Q: What is the target?

A: A bacterial acylphosphatase, an enzyme that hydrolyzes acyl phosphates. The binder is a nanobody, and its structures and binding effects here are all predictions, with nothing made or tested.

Q: These are the sequences, each numbered sequentially rather than by an antibody scheme.

Target: MAKRLRLHGRVQGVFCRAYCSQYARLLKIHGAASNLADGTVQVFLNIDDPEMIRRYVSYLINNPKDFTFYGRIESVEEDDYSGSITGDYQF

Starting nanobody: DVQLVESGGGLVQPGGSLRLSCAASESISSDWFLAWYRQGPGEQRELVAVINGRDNTDYADSVKGRFTISRDNAKNMVYLLMSNLRPEDTAVYYCNRLDAEPWGQGTQVTVSS

Computed backbone of the complex, before any changes:
């Protein structure tokens, strides 16, 4: 079981996918990120650990390591996901 | 710490191309995020391109479609291929691991008619 996140806000053209990848690497999470046509960023996480998912989302919002990100995440949608992990930005 | 030394800058006409090189003092780890930054006169240093450990890339909108970052781990090199250069691309360009310090001296790119 994986998790699908959808990030809303100013998240395209601002290094958001690399930013997601940085925190995924920090937390040792594999997955993928994609820019969607509706202006959001989709992130698949290949983990089934609610506490790690919550920590990852908290890190993206709060940016405790001050990683480069020129945008702002205003909200995050979460859904369970049972398909293959795909995306143009793999981590 | 790893030293990253930039080279390949110069004076180029608008519409021209240039390839910047970055030599690492140690073997580049396959999980490193490598990046090019630039700093124009009186501006803050900004990220322009990044390549992650899986060779996925992302770019600032101002350079997307014109710049290409790549890496050659066997040669301990990072590259930035710049094409269709504009006067606003004039800057000192820096190579580093993403969000790392310290910084090298950079390489000057000047795009002038």
């Amino acid at each position: 079981m994986a998790k699908r996140l959808r990030l809303h806000g100013r998240v395209q053209g601002v290094f958001c996918r690399a930013y997601c990848s940085q925190y995924a690497r920090l937390l040792k999470i594999h997955g993928a990120a994609s820019n969607l046509a509706d202006g959001t960023v989709q992130v698949f996480l290949n983990i089934d650990d609610p506490e790690m998912i919550r920590r990852y989302v908290s890190y993206l919002i709060n940016n405790p390591k001050d990683f480069t990100f020129y945008g702002r995440i205003e909200s995050v949608e979460e859904d369970d996901y049972s398909g293959s992990i795909t995306g143009d930005y793999q981590f | 710490d790893v030293q990253l030394v930039e080279s390949g800058g110069g004076l180029v006409q608008p519409g021209g191309s240039l390839r910047l090189s970055c030599a690492a003092s140690e073997s580049i780890s396959s999980d490193w995020f490598l990046a090019w930054y630039r700093q124009g006169p009186g501006e803050q240093r900004e990220l322009v391109a990044v390549i992650n450990g899986r060779d996925n890339t992302d770019y600032a909108d101002s350079v997307k479609g014109r710049f290409t970052i790549s890496r050659d781990n066997a040669k301990n090199m990072v590259y930035l291929l710049m094409s269709n250069l504009r006067p606003e691309d004039t800057a000192v360009y820096y190579c580093n691991r993403l969000d790392a310090e310290p910084w090298g001296q950079g390489t000057q790119v000047t795009v002038s008619s």

Where is the site?

A: It spans the target's helical Arg17, Ala18, Ser21, Gln22 and Arg25, strand residues Asp88 to Phe91, and loops bearing Phe15, Phe67, Thr68 and Tyr70. The starting nanobody is our initial working design.

Q: The first mutant has tryptophan in place of Asn56 and methionine in place of Asp58, both in the binder's CDR2. Asn56 rests on the target's Tyr89 and hydrogen-bonds to the Gln90 backbone, while Asp58 touches Phe15 and forms a salt bridge with Arg17. Is affinity gained or lost?

A: Predicted affinity falls sharply, and no reliable pose emerges. Added bulk, the missing charge pair or both could be responsible.

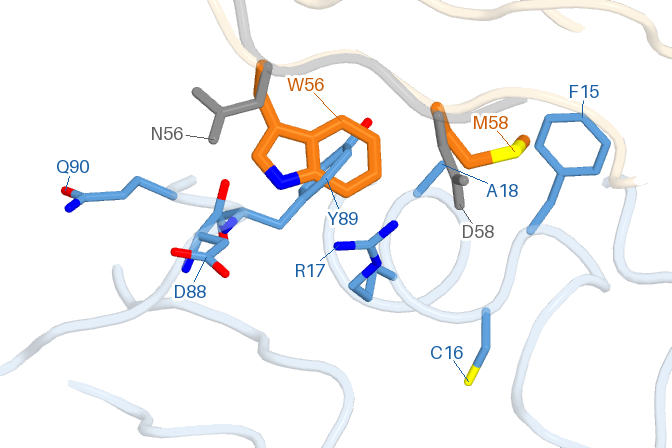
Tryptophan at 56 and methionine at 58, overlaid on the earlier pose near Phe15, Arg17 and Tyr89, with old side chains gray, new ones orange and target residues blue. These views use one predicted model apiece and draw its polar contacts as dashes; only those that persist from model to model count as bonds in the text.

Q: Does leucine in place of Asn56, with asparagine in place of Asp99, improve binding? Asp99, in CDR3, hydrogen-bonds to the target's Gln22 and Thr68 and lies against Phe67.

A: No, predicted binding stays about the same, so the working design stands. Leu56 keeps Tyr89 without the hydrogen bond, and Asn99 keeps Phe67 and Thr68 but loses Gln22. Position 99 seems able to manage with an uncharged polar group.

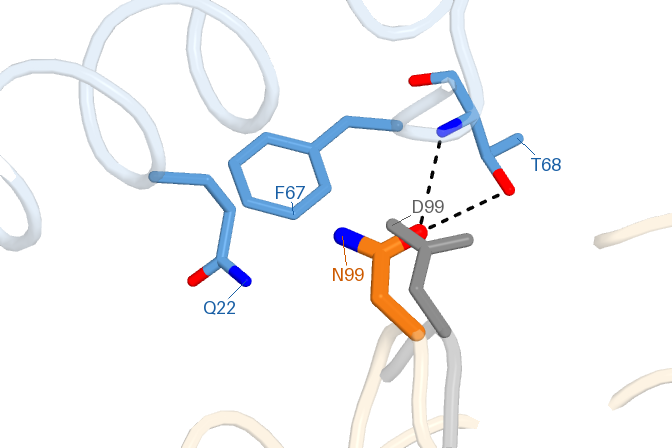
Asparagine in place of Asp99, with Gln22, Phe67 and Thr68.

Q: Is binding safe with phenylalanine in place of Asn56 and leucine in place of Thr57, which only grazes the target's Tyr89?

A: No, it is expected to drop. The nanobody docks differently, with Phe56 against Tyr70 and Leu57 making no lasting contact. A large ring may fit poorly beside Tyr89, though the leucine could contribute.

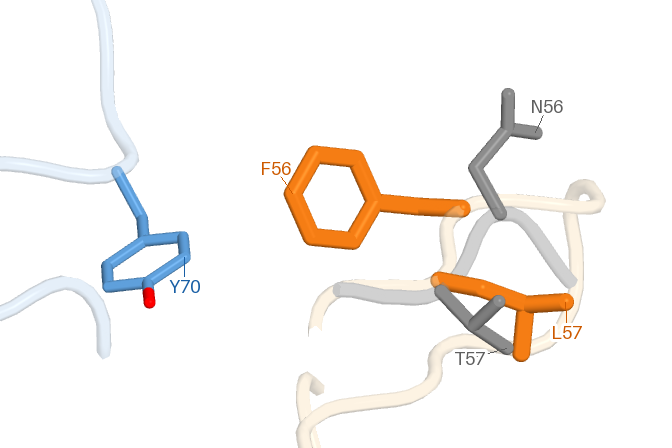
Phenylalanine at 56 and leucine at 57, with Tyr70 and the old binder overlaid on the new pose.

Q: In CDR2, Arg54 lies against the target's Gln90 and Phe91, hydrogen-bonding to Gln90, and Tyr59 brushes Phe15. Does lysine in place of Arg54, with phenylalanine in place of Tyr59, reduce affinity?

A: No, computed affinity is about level, and neither is adopted. Lys54 covers the same residues and bonds to the Phe91 backbone instead, while Phe59 remains peripheral. Both substitutions largely preserve the chemistry, which probably explains it.

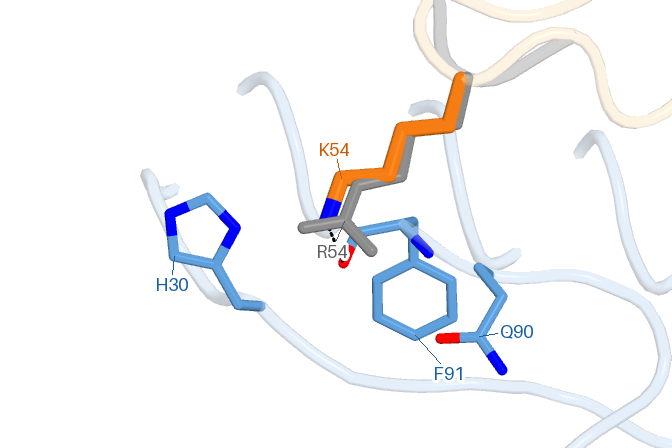
Lysine in place of Arg54, with His30, Gln90 and Phe91.

Q: Take arginine in place of Asp58, the partner of Arg17, and isoleucine in place of Asp99, which bonds to Gln22 and Thr68. Stronger or weaker?

A: Far weaker in the prediction, with no dependable pose. Arg58 would face another positive charge, and isoleucine's side chain cannot hydrogen-bond. Either could be costly.

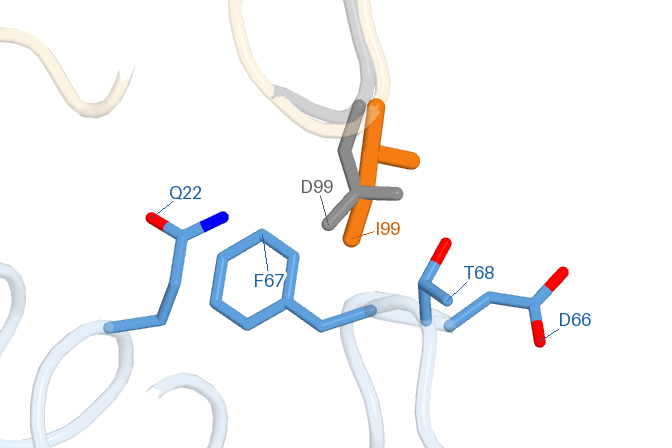
Isoleucine in place of Asp99, overlaid on the earlier pose near Gln22, Phe67 and Thr68.

Q: What happens at those same contacts with glutamate in place of both Asp58 and Asp99?

A: Modelled binding stays put, and the aspartates remain. Glu58 keeps the salt bridge and adds hydrogen bonds to the target backbone from Phe15 to Ala18. Glu99 holds Phe67 and Thr68 but loses Gln22. Longer acids appear tolerated, yet extra contacts need not bring a net gain.

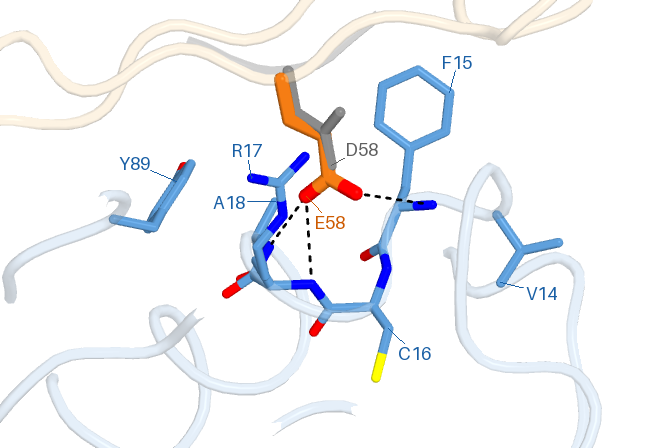
Glutamate in place of Asp58, with the Val14 to Ala18 stretch and Tyr89.

Q: Is affinity gained or lost with glutamate in place of Asp31 and lysine in place of Asn52? Asp31, in CDR1, skims the target's Arg25. Asn52, in CDR2, sits on Tyr89 and bonds to the Gln90 backbone.

A: Much is predicted to be lost, and no convincing pose remains. Lysine is the likelier cause, since it replaces a compact hydrogen-bonding group with a long cation near the target's arginines, but the two effects are not separated.

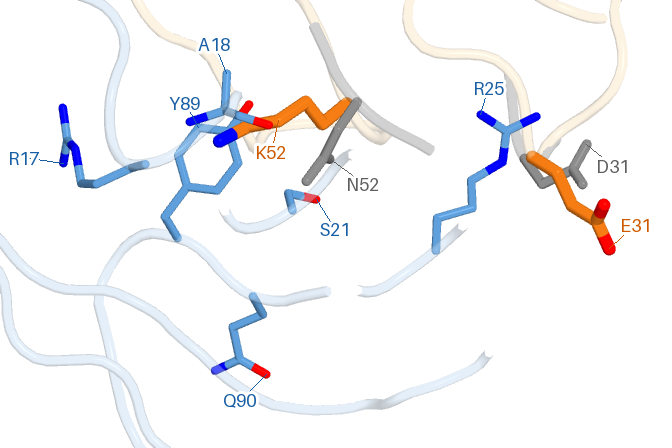
Lysine at 52 and glutamate at 31, overlaid on the earlier pose near Arg17, Arg25, Tyr89 and Gln90.

Q: Phe33, in CDR1, leans on the target's Ser21, Gln22 and Arg25. Does proline in place of Phe33, with valine in place of Asn56 beside Tyr89, improve binding?

A: Yes, predicted binding goes up, and this becomes the working design. Pro33 touches just Gln22, and Val56 retains Tyr89. The binder's Trp32 now reaches Arg25, and its Leu98 gains a backbone hydrogen bond to Gln22. Losing the large ring may let the loops settle against the helix, though valine may share the credit.

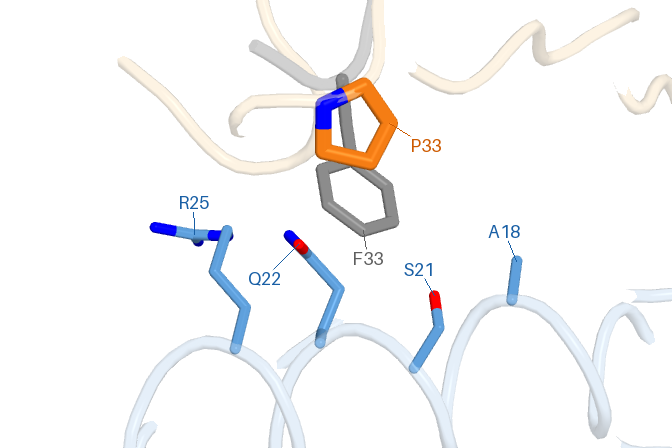
Proline in place of Phe33, with Ala18, Ser21, Gln22 and Arg25.

Q: Is binding safe with alanine in place of Arg54, now resting on Gln90, and glycine in place of Asp99, still bonded to Gln22 and Thr68?

A: No, it is expected to fall steeply, and the pose is uncertain. Truncating both side chains probably removes support from separate parts of the site.

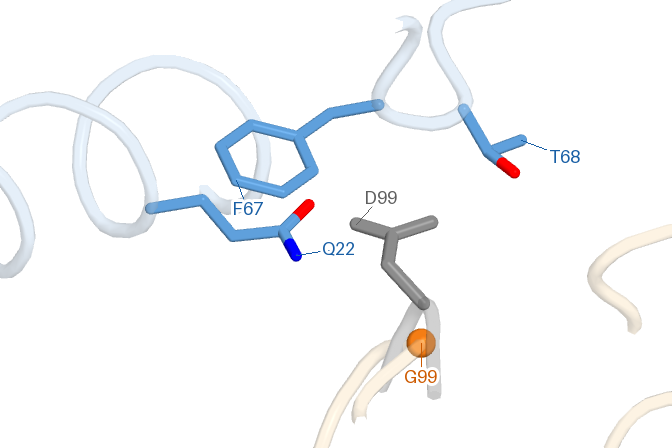
Glycine in place of Asp99, with Gln22, Phe67 and Thr68.

Q: Does aspartate in place of Trp32, with lysine in place of Arg54, reduce affinity? Those residues currently touch the target's Arg25 and Gln90, respectively.

A: No, it raises computed affinity, and both enter the working design. Asp32 forms a salt bridge with Arg25, which also gains contact with Pro33 and the backbone of Asp31. Lys54 lies on Gln90 and Phe91. The earlier mutant with Lys54 was neutral, which suggests the new charge pair matters more, without proving it.

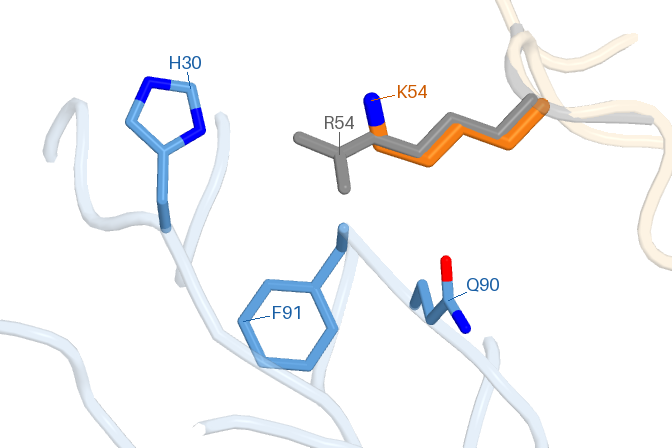
Lysine in place of Arg54, with His30, Gln90 and Phe91.

Q: The binder's Asp31 bonds through its backbone to Arg25. Leu98, in CDR3, does likewise to Gln22 and also nestles against it. With serine in place of Asp31 and isoleucine in place of Leu98, is it stronger or weaker?

A: Much weaker, by prediction. Ser31 preserves its bond, Ile98 touches Gln22 but loses the backbone bond, and Lys54 slips off Phe91. Isoleucine branches close to the backbone and may shift the loop. Removing an acid near Arg25 may also hurt.

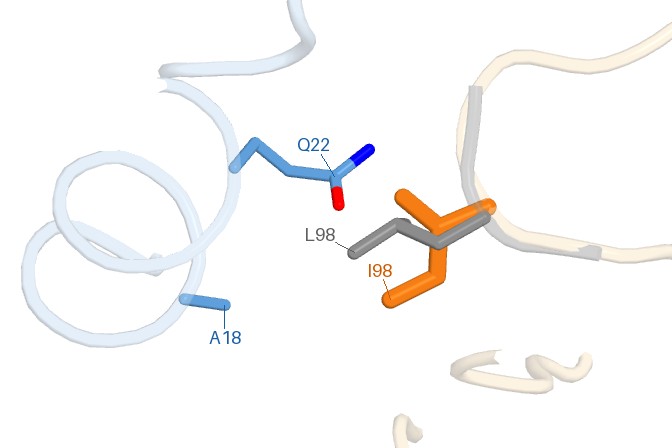
Isoleucine in place of Leu98, with Ala18 and Gln22.

Q: What happens with proline in place of Asp32, the partner of Arg25, again alongside isoleucine in place of Leu98?

A: Modelled binding decreases greatly, with no trustworthy pose. Proline cannot form the salt bridge and constrains the backbone. Both mutants with Ile98 fare badly, though neither isolates it.

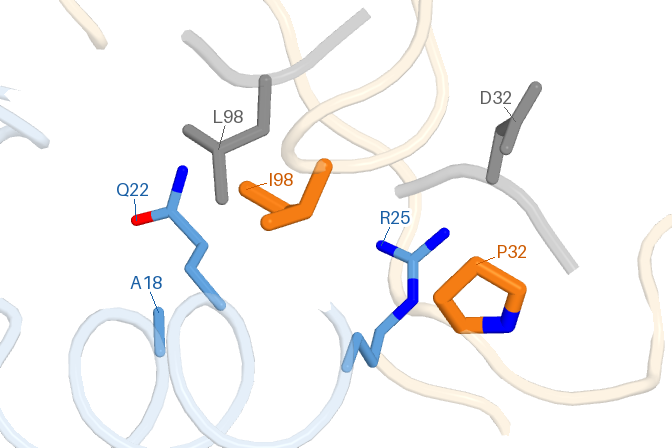
Isoleucine at 98 and proline at 32, with Ala18, Gln22 and Arg25.

Q: Is affinity gained or lost with valine in place of Asp32 and tryptophan in place of Asn52, the residue against Tyr89 and the Gln90 backbone?

A: Predicted affinity is lower. Val32 hardly reaches Arg25. Trp52 keeps the backbone bond and spreads over Arg25, Tyr89, Gln90 and Phe91, while Lys54 loses its hold on the last two. The ring seems to displace its neighbor without making up for the salt bridge.

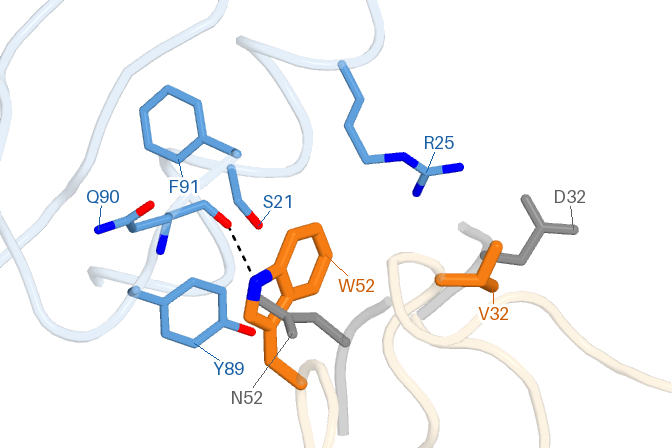
Tryptophan at 52 and valine at 32, with Arg25, Tyr89, Gln90 and Phe91.

Q: Does glutamate in place of Asp32, with isoleucine in place of Asp99, improve on their contacts with Arg25, Gln22 and Thr68?

A: No, computed binding is far worse. Glu32 scarcely meets Arg25, and Asp31 loses its bond there, so charge alone seems insufficient. Ile99 keeps only Phe67. New bonds from the binder's Tyr37 to Thr68 and Lys54 to Phe91 apparently cannot compensate.

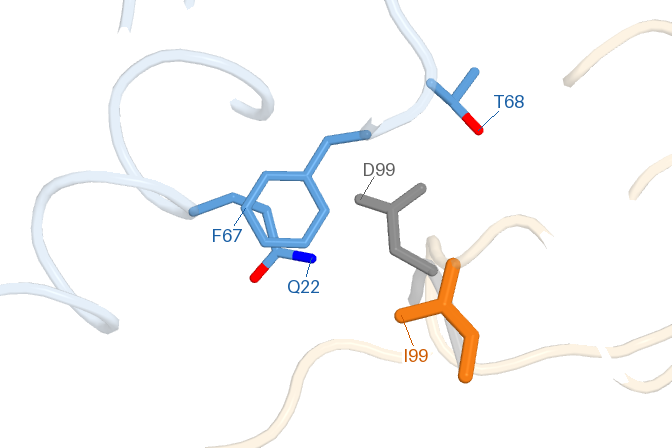
Isoleucine in place of Asp99, with Gln22, Phe67 and Thr68.

Q: Is binding safe with valine in place of Asp58, which pairs with Arg17, and glutamine in place of Leu98, which lies on Gln22?

A: No, a large drop is expected, and no pose is well supported. Every mutant lacking an acid at 58 does this badly, which implicates the salt bridge, although each carries another substitution.

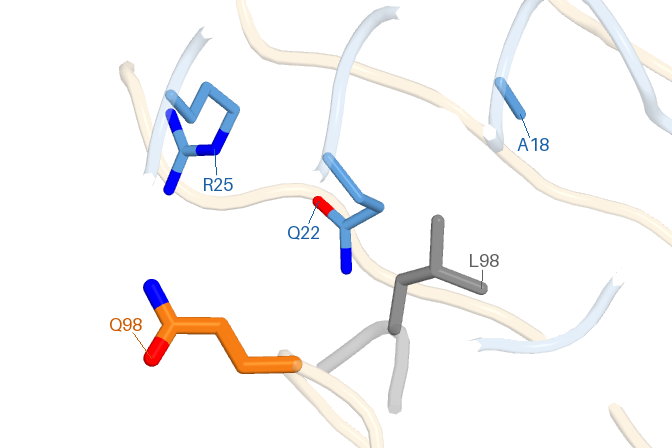
Glutamine in place of Leu98, overlaid on the earlier pose near Ala18, Gln22 and Arg25.

Q: In CDR2, Asp55 has no stable target contact and Val56 touches Tyr89. Does glycine in place of Asp55, with serine in place of Val56, reduce affinity?

A: No, predicted affinity rises, and the working design takes both. Ser56 keeps Tyr89 and restores the hydrogen bond to the Gln90 backbone. Gly55 stays clear of the target but may ease the loop's turn. The gain comes despite the binder's Lys64 approaching the like-charged Arg17.

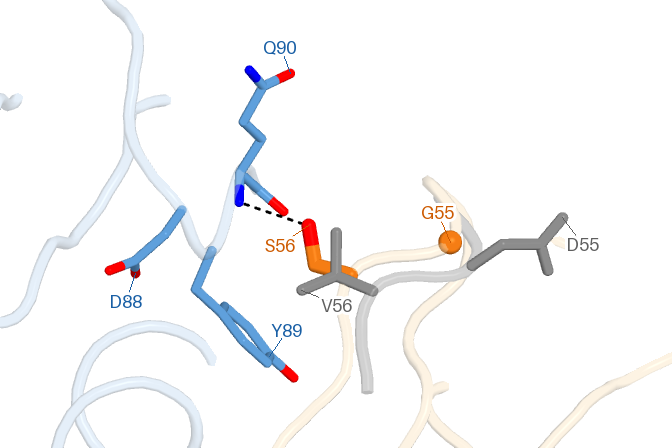
Serine at 56 and glycine at 55, with Asp88, Tyr89 and Gln90.

Q: Which design is best overall?

A: That last mutant, carrying Asp32, Pro33, Lys54, Gly55 and Ser56. It has a confidently modelled interface and is predicted to bind far better than the start.

Final nanobody: DVQLVESGGGLVQPGGSLRLSCAASESISSDDPLAWYRQGPGEQRELVAVINGKGSTDYADSVKGRFTISRDNAKNMVYLLMSNLRPEDTAVYYCNRLDAEPWGQGTQVTVSS

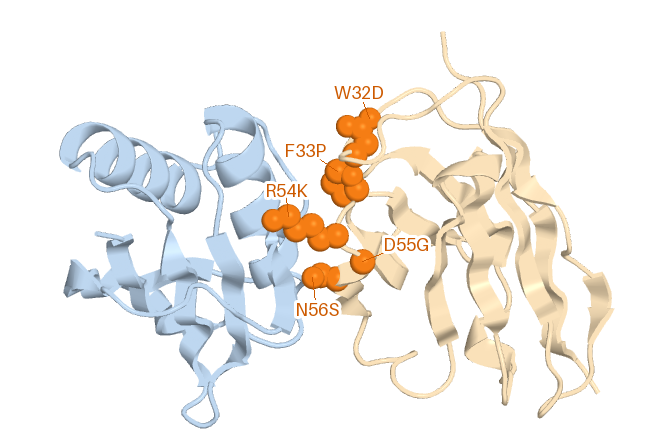
The final complex, with the target pale blue, the binder pale orange and side chains that differ from the start as orange spheres.

Q: What does this target want from a binder?

A: The predictions favor acids facing its helical arginines: aspartate at binder position 32 for Arg25, and aspartate or glutamate at 58 for Arg17. Near Gln22 and Thr68 they favor proline at 33, leucine at 98 and a hydrogen-bonding side chain such as aspartate at 99. Along Tyr89 to Phe91 they favor asparagine at 52, lysine or arginine at 54, and serine at 56 beside glycine at 55. The binder's Leu47, Val50 and Ala60 supply nonpolar contact with Phe15, and Leu47 also meets Thr68 and Tyr70, but none of these is varied.

The predictions discourage large rings at 52 or 56, lysine at 52, replacing Asp32 or Leu98, and removing the acid at 58 or the polar group at 99. Because the substitutions come in pairs, each single-position preference remains an inference.